User: The target is a CBS domain-containing protein from Candidatus Bathyarchaeota.

Target sequence: MGIEGREPLDLELTPKMIVREAMSSPVVTAEEESRVVDVARVMEENNVGSIIVVRANGHPVGIVTERDIVIRVVARGAVPADVKAKEVMSSPLTTVDPETSFIDAMSLMNRLNIRRLGVTYRGELVGLVSDRDILRMVPTIIEIVQERSRIMSGGSLTGPSLVGYCDLCGIYSTNLRSVEGEFLCEDCRTEAED

Starting nanobody, numbered sequentially along the chain: EVQLVESGGGVVQPGGSLRLSCAASGFTISTYVLYWYRQAAGIERELIASIFRGGFTNYVDSVKGRFTISRDNSENTMYLQMNSLRAEDTGLYYCAASSKNPSIPNNLDDFDYWGQGTLVTVSS

Backbone model:
Amino acid sequence: MGIEGREPLDLELTPKMIVREAMSSPVVTAEEESRVVDVARVMEENNVGSIIVVRANGHPVGIVTERDIVIRVVARGAVPADVKAKEVMSSPLTTVDPETSFIDAMSLMNRLNIRRLGVTYRGELVGLVSDRDILRMVPTIIEIVQERSRIMSGGSLTGPSLVGYCDLCGIYSTNLRSVEGEFLCEDCRTEAED
Amino acid sequence: EVQLVESGGGVVQPGGSLRLSCAASGFTISTYVLYWYRQAAGIERELIASIFRGGFTNYVDSVKGRFTISRDNSENTMYLQMNSLRAEDTGLYYCAASSKNPSIPNNLDDFDYWGQGTLVTVSS
């Protein structure tokens, strides 16, 4: 028997900030032995700019983008029908699980200087996420956060002080402020200044 | 010999619920990714839910929180629980299966199996 419900309005009104909410799923793939000409046709047919490369058993081994084809095939004067996906792909494919936070995913992409992550669940490829996919979610999140800020500020005057959970540390605070699109508690804001 | 058969469709009032079944015969579903598609009159089929071999589920935004896809490998059957039905959910519901690992086939003709469809009508 549940004794106390959470204050779910804030959390239930905000989309979860995890990779599965921004990823493309199901994914578009090609086998590693596929010819680049066929990979390009798959891109066109599915209106996608990147293709995850898999082995015959479905294991993801890399990724081919439109830029890879331009730089590694066309610019070198190679014939796409004579080049295989595995010869032009970027490998290995870095992967995360579907519950990985946007922040952790963006941090990983930045540290590795990559723009895309595969998404795996129990060893099965289930999605593909890019930094652009995550960034598309930001305007919606900002709108929800701004509406929450307006409601909370109206209750305590027009100041910037907000009530809720810190986006960085998760601790409840009565003195949140918006920093770079995140709501941070006083301690987290102070450390960022240092 | 090999087929997918949908059942459980019908007429329901807005806010109501239905549970669709997709029974497979002639093959085992355990190695397949399974899908529900919906087709409203005059519109192309649209993917609404998928369930991967390991149990990962995915939904389009219009049905998230209202529909639940599930599979029962021992009964060789997939289900779609549809709650809080709306008029725009009216349509012909198809199940589909693909053994292609790990992706959706590039076009609808490349799926291994399709059901014949079951009609869901949401009207007052």

Model: Nothing here is measured in a lab: the structures are computed, and each effect is judged from the predicted interface.

User: What does G54D do in the binder's CDR2?

Model: This mutant ranks far lower than the start. G54 makes backbone hydrogen bonds to target R122 and E124, whereas with aspartate the binder cannot be placed reliably. A negative charge so near target E124 is a plausible cause.

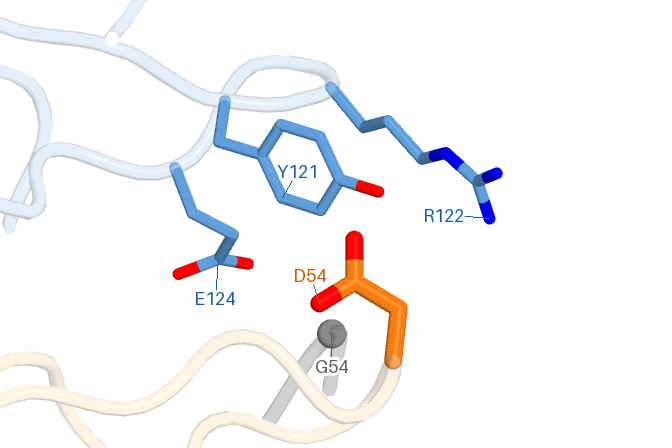
G54D beside target Y121, R122 and E124, with the old side chain gray, the new one orange and target residues blue. Here and below, any dashes link polar atoms that lie close in one sampled model; the description keeps to bonds found in a majority of the models.

User: And G54S?

Model: It ranks higher and becomes the best design so far. Serine gives up the backbone bond to target R122 but keeps the one to E124, adds another hydrogen bond to E124, and rests against Y121 and E124. A small, neutral hydroxyl seems to suit this acidic neighbor.

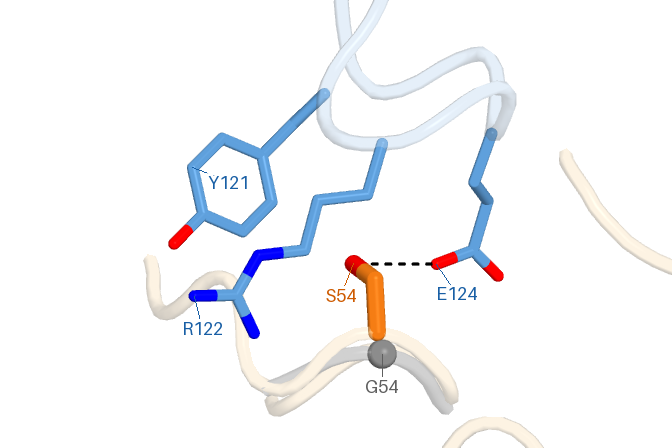
G54S with target Y121, R122 and E124.

User: Keeping S54, what about F52R with F56R in CDR2?

Model: Predicted binding is much weaker. F52 lies against target E124 and V126, while F56 nestles among R20, M23, P98, Y121 and V126. With both arginines, no dependable arrangement emerges. Flexible, charged chains probably replace these rings poorly, though the two effects cannot be separated.

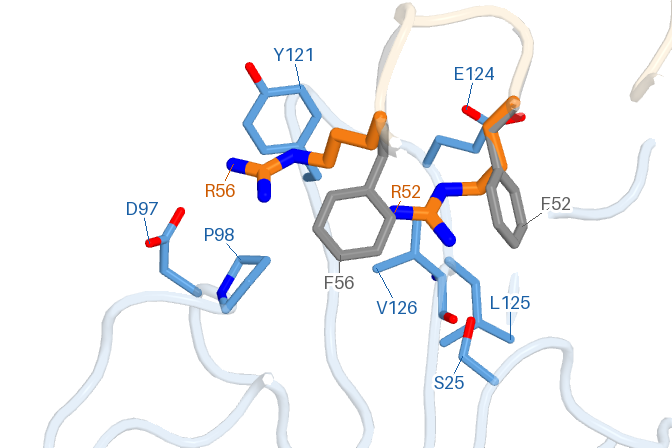
F52R and F56R laid onto the earlier design's pose, near target P98, Y121, E124 and V126.

User: How does F52L with R53K fare?

Model: It ranks far lower than the best design so far. L52 still meets target E124 and V126. However, binder R53 holds E124 through a salt bridge, a backbone hydrogen bond and packing, and lysine only grazes it. Binder N58 gains a hydrogen bond to target S25. Losing arginine's grip may matter, but either mutation could be responsible.

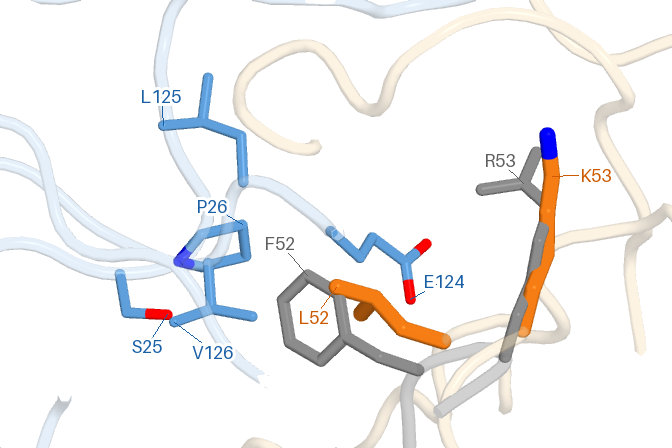
F52L and R53K near target P26, E124 and V126.

User: What happens with F56Y?

Model: The ranking falls sharply. Tyrosine touches the same target residues as phenylalanine, R20, M23, P98, Y121 and V126, so the contacts do not explain the drop. Perhaps this largely nonpolar pocket accommodates the added hydroxyl poorly.

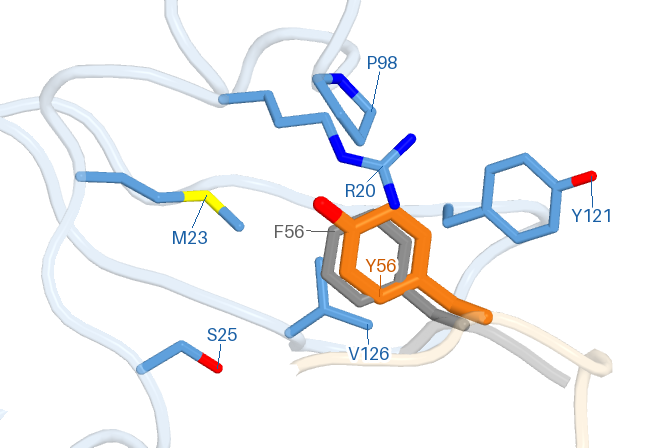
F56Y among target R20, M23, P98, Y121 and V126.

User: What about S103W in CDR3?

Model: Predicted binding is weaker. Serine brushes target V27 and T29, and tryptophan, for all its size, only brushes T29. Binder R53 also stops packing against target E124, so the bulk appears to disturb the interface without adding to it.

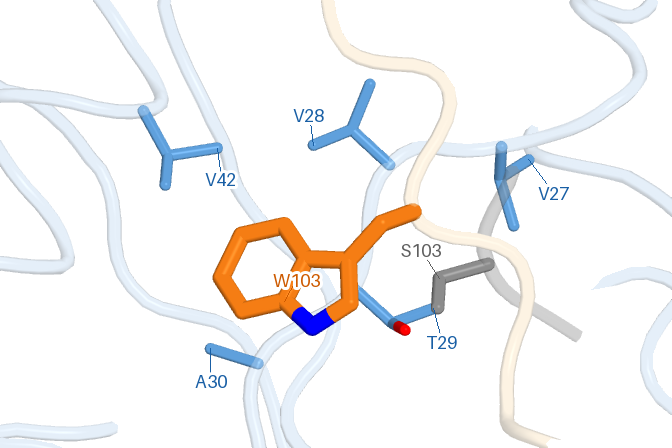
S103W near target V27, V28 and T29.

User: And P102I together with S103V?

Model: This pair ranks lower. The original residues make only glancing contacts, while I102 lies against target P26, V27, V28, T29 and L125, and V103 against P26. Binder R53 again loses its packing with target E124, which may outweigh the extra nonpolar contact.

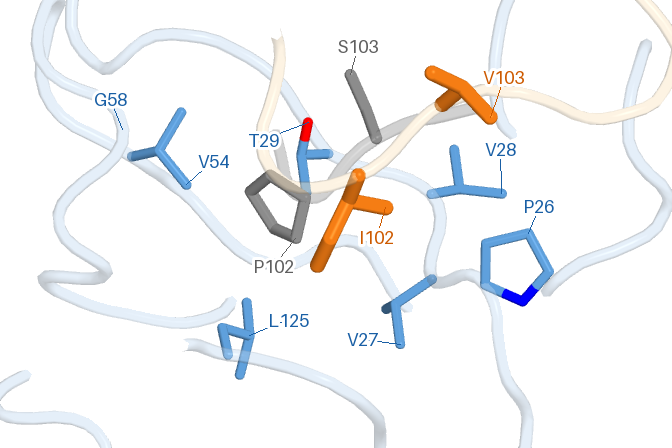
P102I and S103V with target P26, V27, V28, T29 and L125.

User: What if P102I is paired with N101R?

Model: Predicted binding is weaker here too. Binder position 101 trades a faint contact with target L125 for one with A56. Proline's light touch on target P26, V27 and T29 disappears, and isoleucine finds no lasting partner. Proline may help shape CDR3, but neither pair isolates its role.

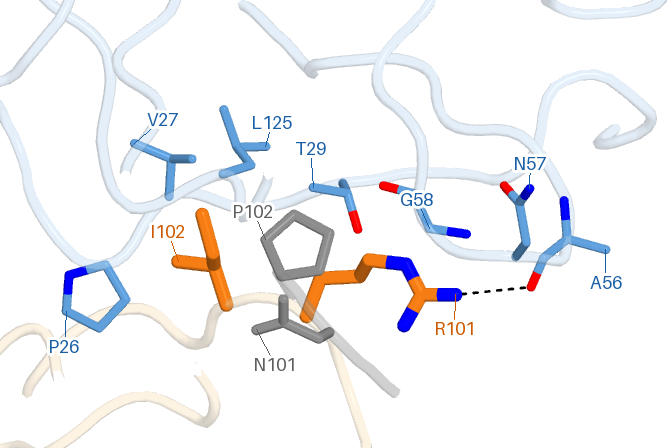
N101R and P102I near target P26, V27, T29, A56 and L125.

User: Back in CDR2, what does N58T do?

Model: The ranking is essentially unchanged, and the G54S mutant remains the best design so far. Asparagine hydrogen-bonds to the backbone of target S25, while threonine leans against that residue instead, apparently an even trade.

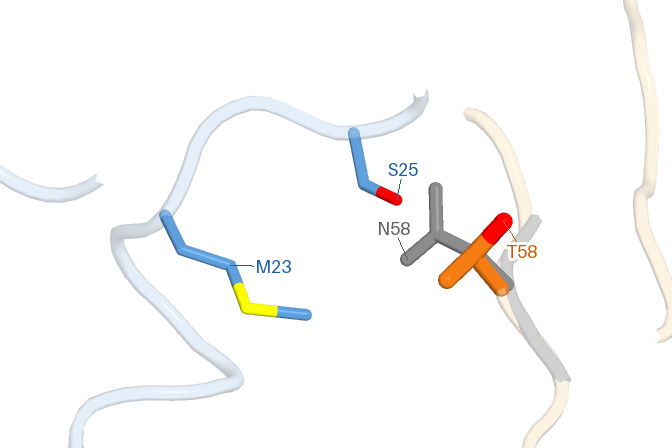
N58T beside target M23 and S25.

User: How about N58F with I104N in CDR3?

Model: Predicted binding is stronger, and both join G54S in the best design so far. F58 replaces the hydrogen bond to target S25 with packing against M23 and S25. Where I104 hardly reaches target P26, N104 sits against V42 and hydrogen-bonds to E45 and N46 on a helix.

Elsewhere, binder S103 gains a backbone-to-backbone hydrogen bond with target T29, binder P105 meets target V28, and binder S54 shifts its packing from target E124 to R122. The ring plausibly suits methionine, and the amide the polar helix residues, but neither mutation can be credited alone.

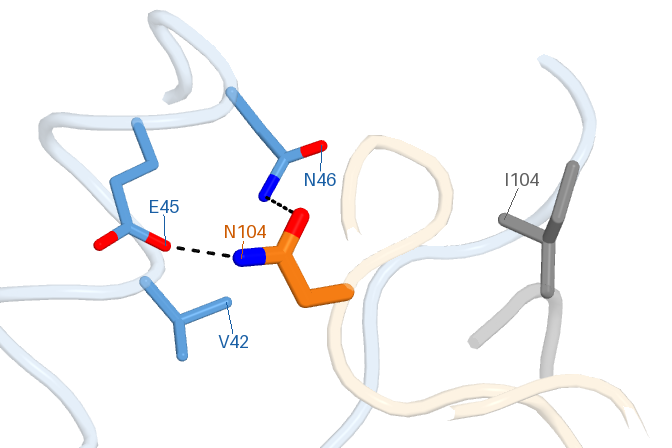
I104N with target V42, E45 and N46, the old binder laid onto the new pose.

User: On that design, what does V33I do in CDR1?

Model: It ranks higher and is carried forward in the best design so far. Valine and isoleucine both just skim target E124, so direct contact does not explain the gain. Binder K100 gains a hydrogen bond to the backbone of target A56, and binder N101 settles against target V27, suggesting that the larger side chain helps position CDR3.

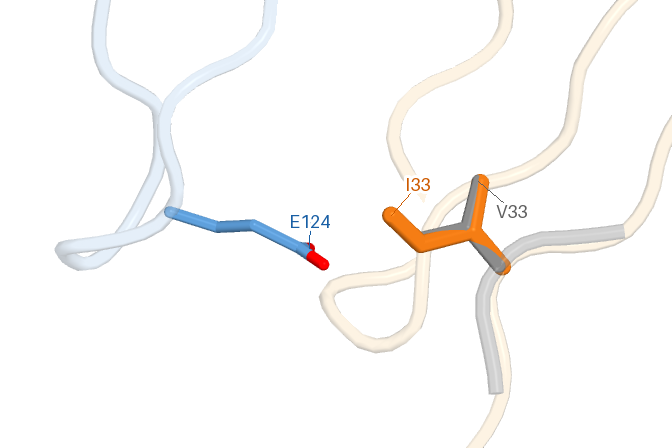
V33I near target E124.

User: What about F52L by itself?

Model: This mutant ranks far lower. Leucine keeps the contacts with target E124 and V126, but binder F58 moves from target M23 to P26. The salt bridge from binder K64 to target E21 is lost, as is the bond from binder K100 to target A56. The flat ring may set how the whole binder sits, and its loss could also account for the earlier result with R53K.

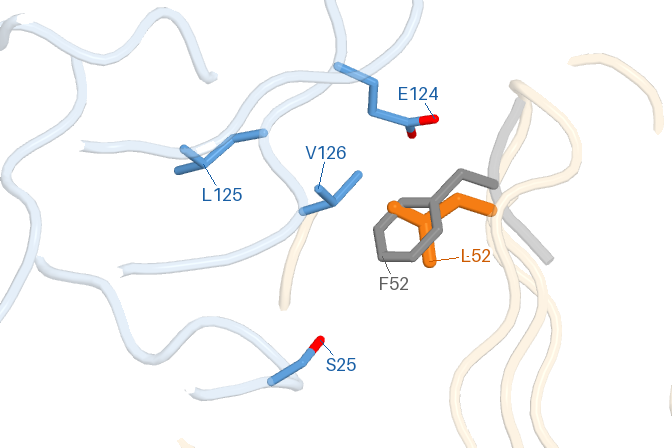
F52L beside target S25, E124, L125 and V126.

User: And N104L?

Model: Predicted binding weakens. Leucine touches target E45 but cannot make asparagine's hydrogen bonds to E45 and N46. Backbone bonding to target T29 passes from binder S103 to N101 and P102, and binder N106 loses its bond to the backbone of target E45. The amide seems to anchor CDR3 to the helix.

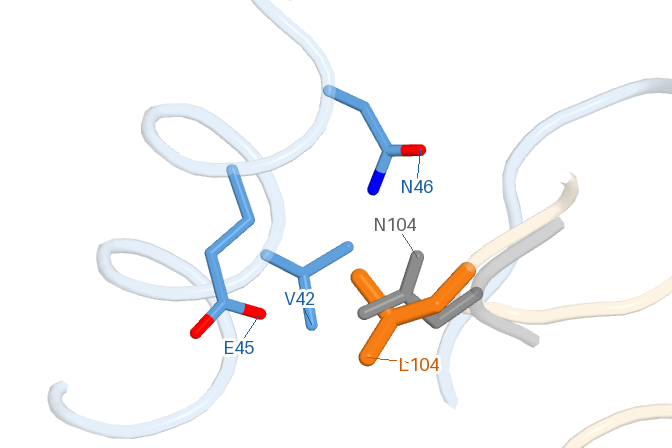
N104L with target V42, E45 and N46.

User: What does F58L with S103T do?

Model: It ranks lower than the best design so far. T103 preserves serine's backbone bond with target T29. L58 only grazes target M23, S25 and V126, where phenylalanine packs against M23 and S25, and binder K64 loses its salt bridge to target E21. This points toward the missing ring, although S103T may contribute.

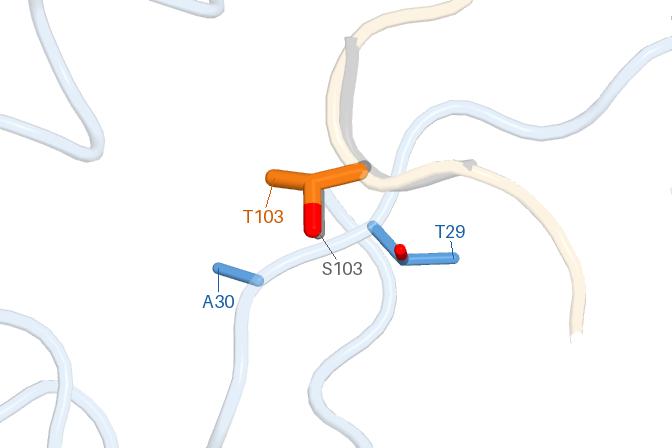
S103T beside target T29 and A30.

User: What about F56D?

Model: Predicted binding is far weaker. Phenylalanine fills the pocket formed by target R20, M23, P98, Y121 and V126, and with aspartate the binder has no trustworthy placement. A short, charged side chain probably leaves that space unfilled and is costly to bury.

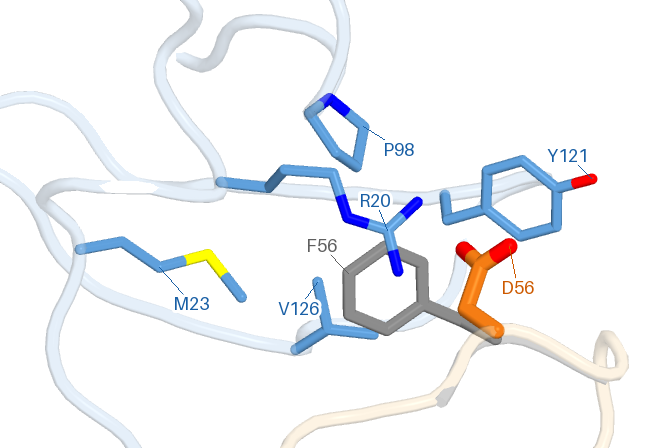
F56D laid onto the earlier design's pose, among target R20, M23, P98, Y121 and V126.

User: Which design ranks highest overall?

Model: The one carrying V33I, G54S, N58F and I104N. It ranks far higher than the start, and its interface is predicted with confidence.

Its sequence: EVQLVESGGGVVQPGGSLRLSCAASGFTISTYILYWYRQAAGIERELIASIFRSGFTFYVDSVKGRFTISRDNSENTMYLQMNSLRAEDTGLYYCAASSKNPSNPNNLDDFDYWGQGTLVTVSS

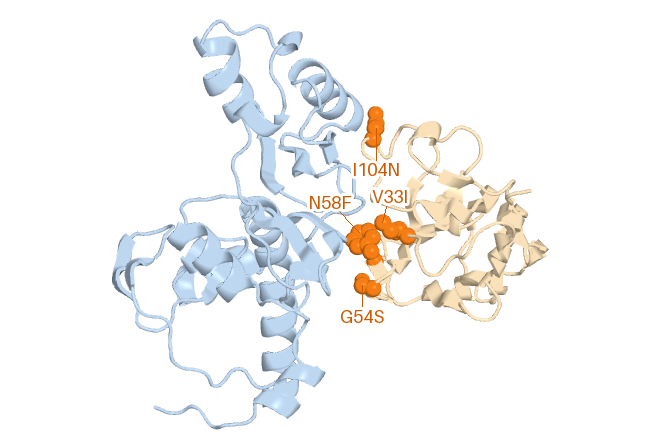
The whole final complex, with the target pale blue, the binder pale orange and side chains that differ from the start as orange spheres.

User: What does this target want from a binder?

Model: The predictions favor a CDR2 built around phenylalanines: F56 in the pocket around target M23, P98 and Y121, and F52 against target E124 and V126. Binder R53 and a small, neutral S54 supply a salt bridge and hydrogen bonds to target E124, while binder F58 covers target M23 and S25. The support for R53 and F58 comes from paired mutations.

In CDR3, they favor a polar N104 facing target E45 and N46, with the S103 backbone bonded to target T29. Binder I33 appears to help indirectly, and binder K64 and K100 add salt bridges to target E21 and E31, respectively.

They disfavor aspartate at binder position 54 or 56, leucine at 52 or 104, tryptophan at 103, and even tyrosine at 56. Extra nonpolar contact around positions 102 and 103 does not bring stronger predicted binding in these mutants.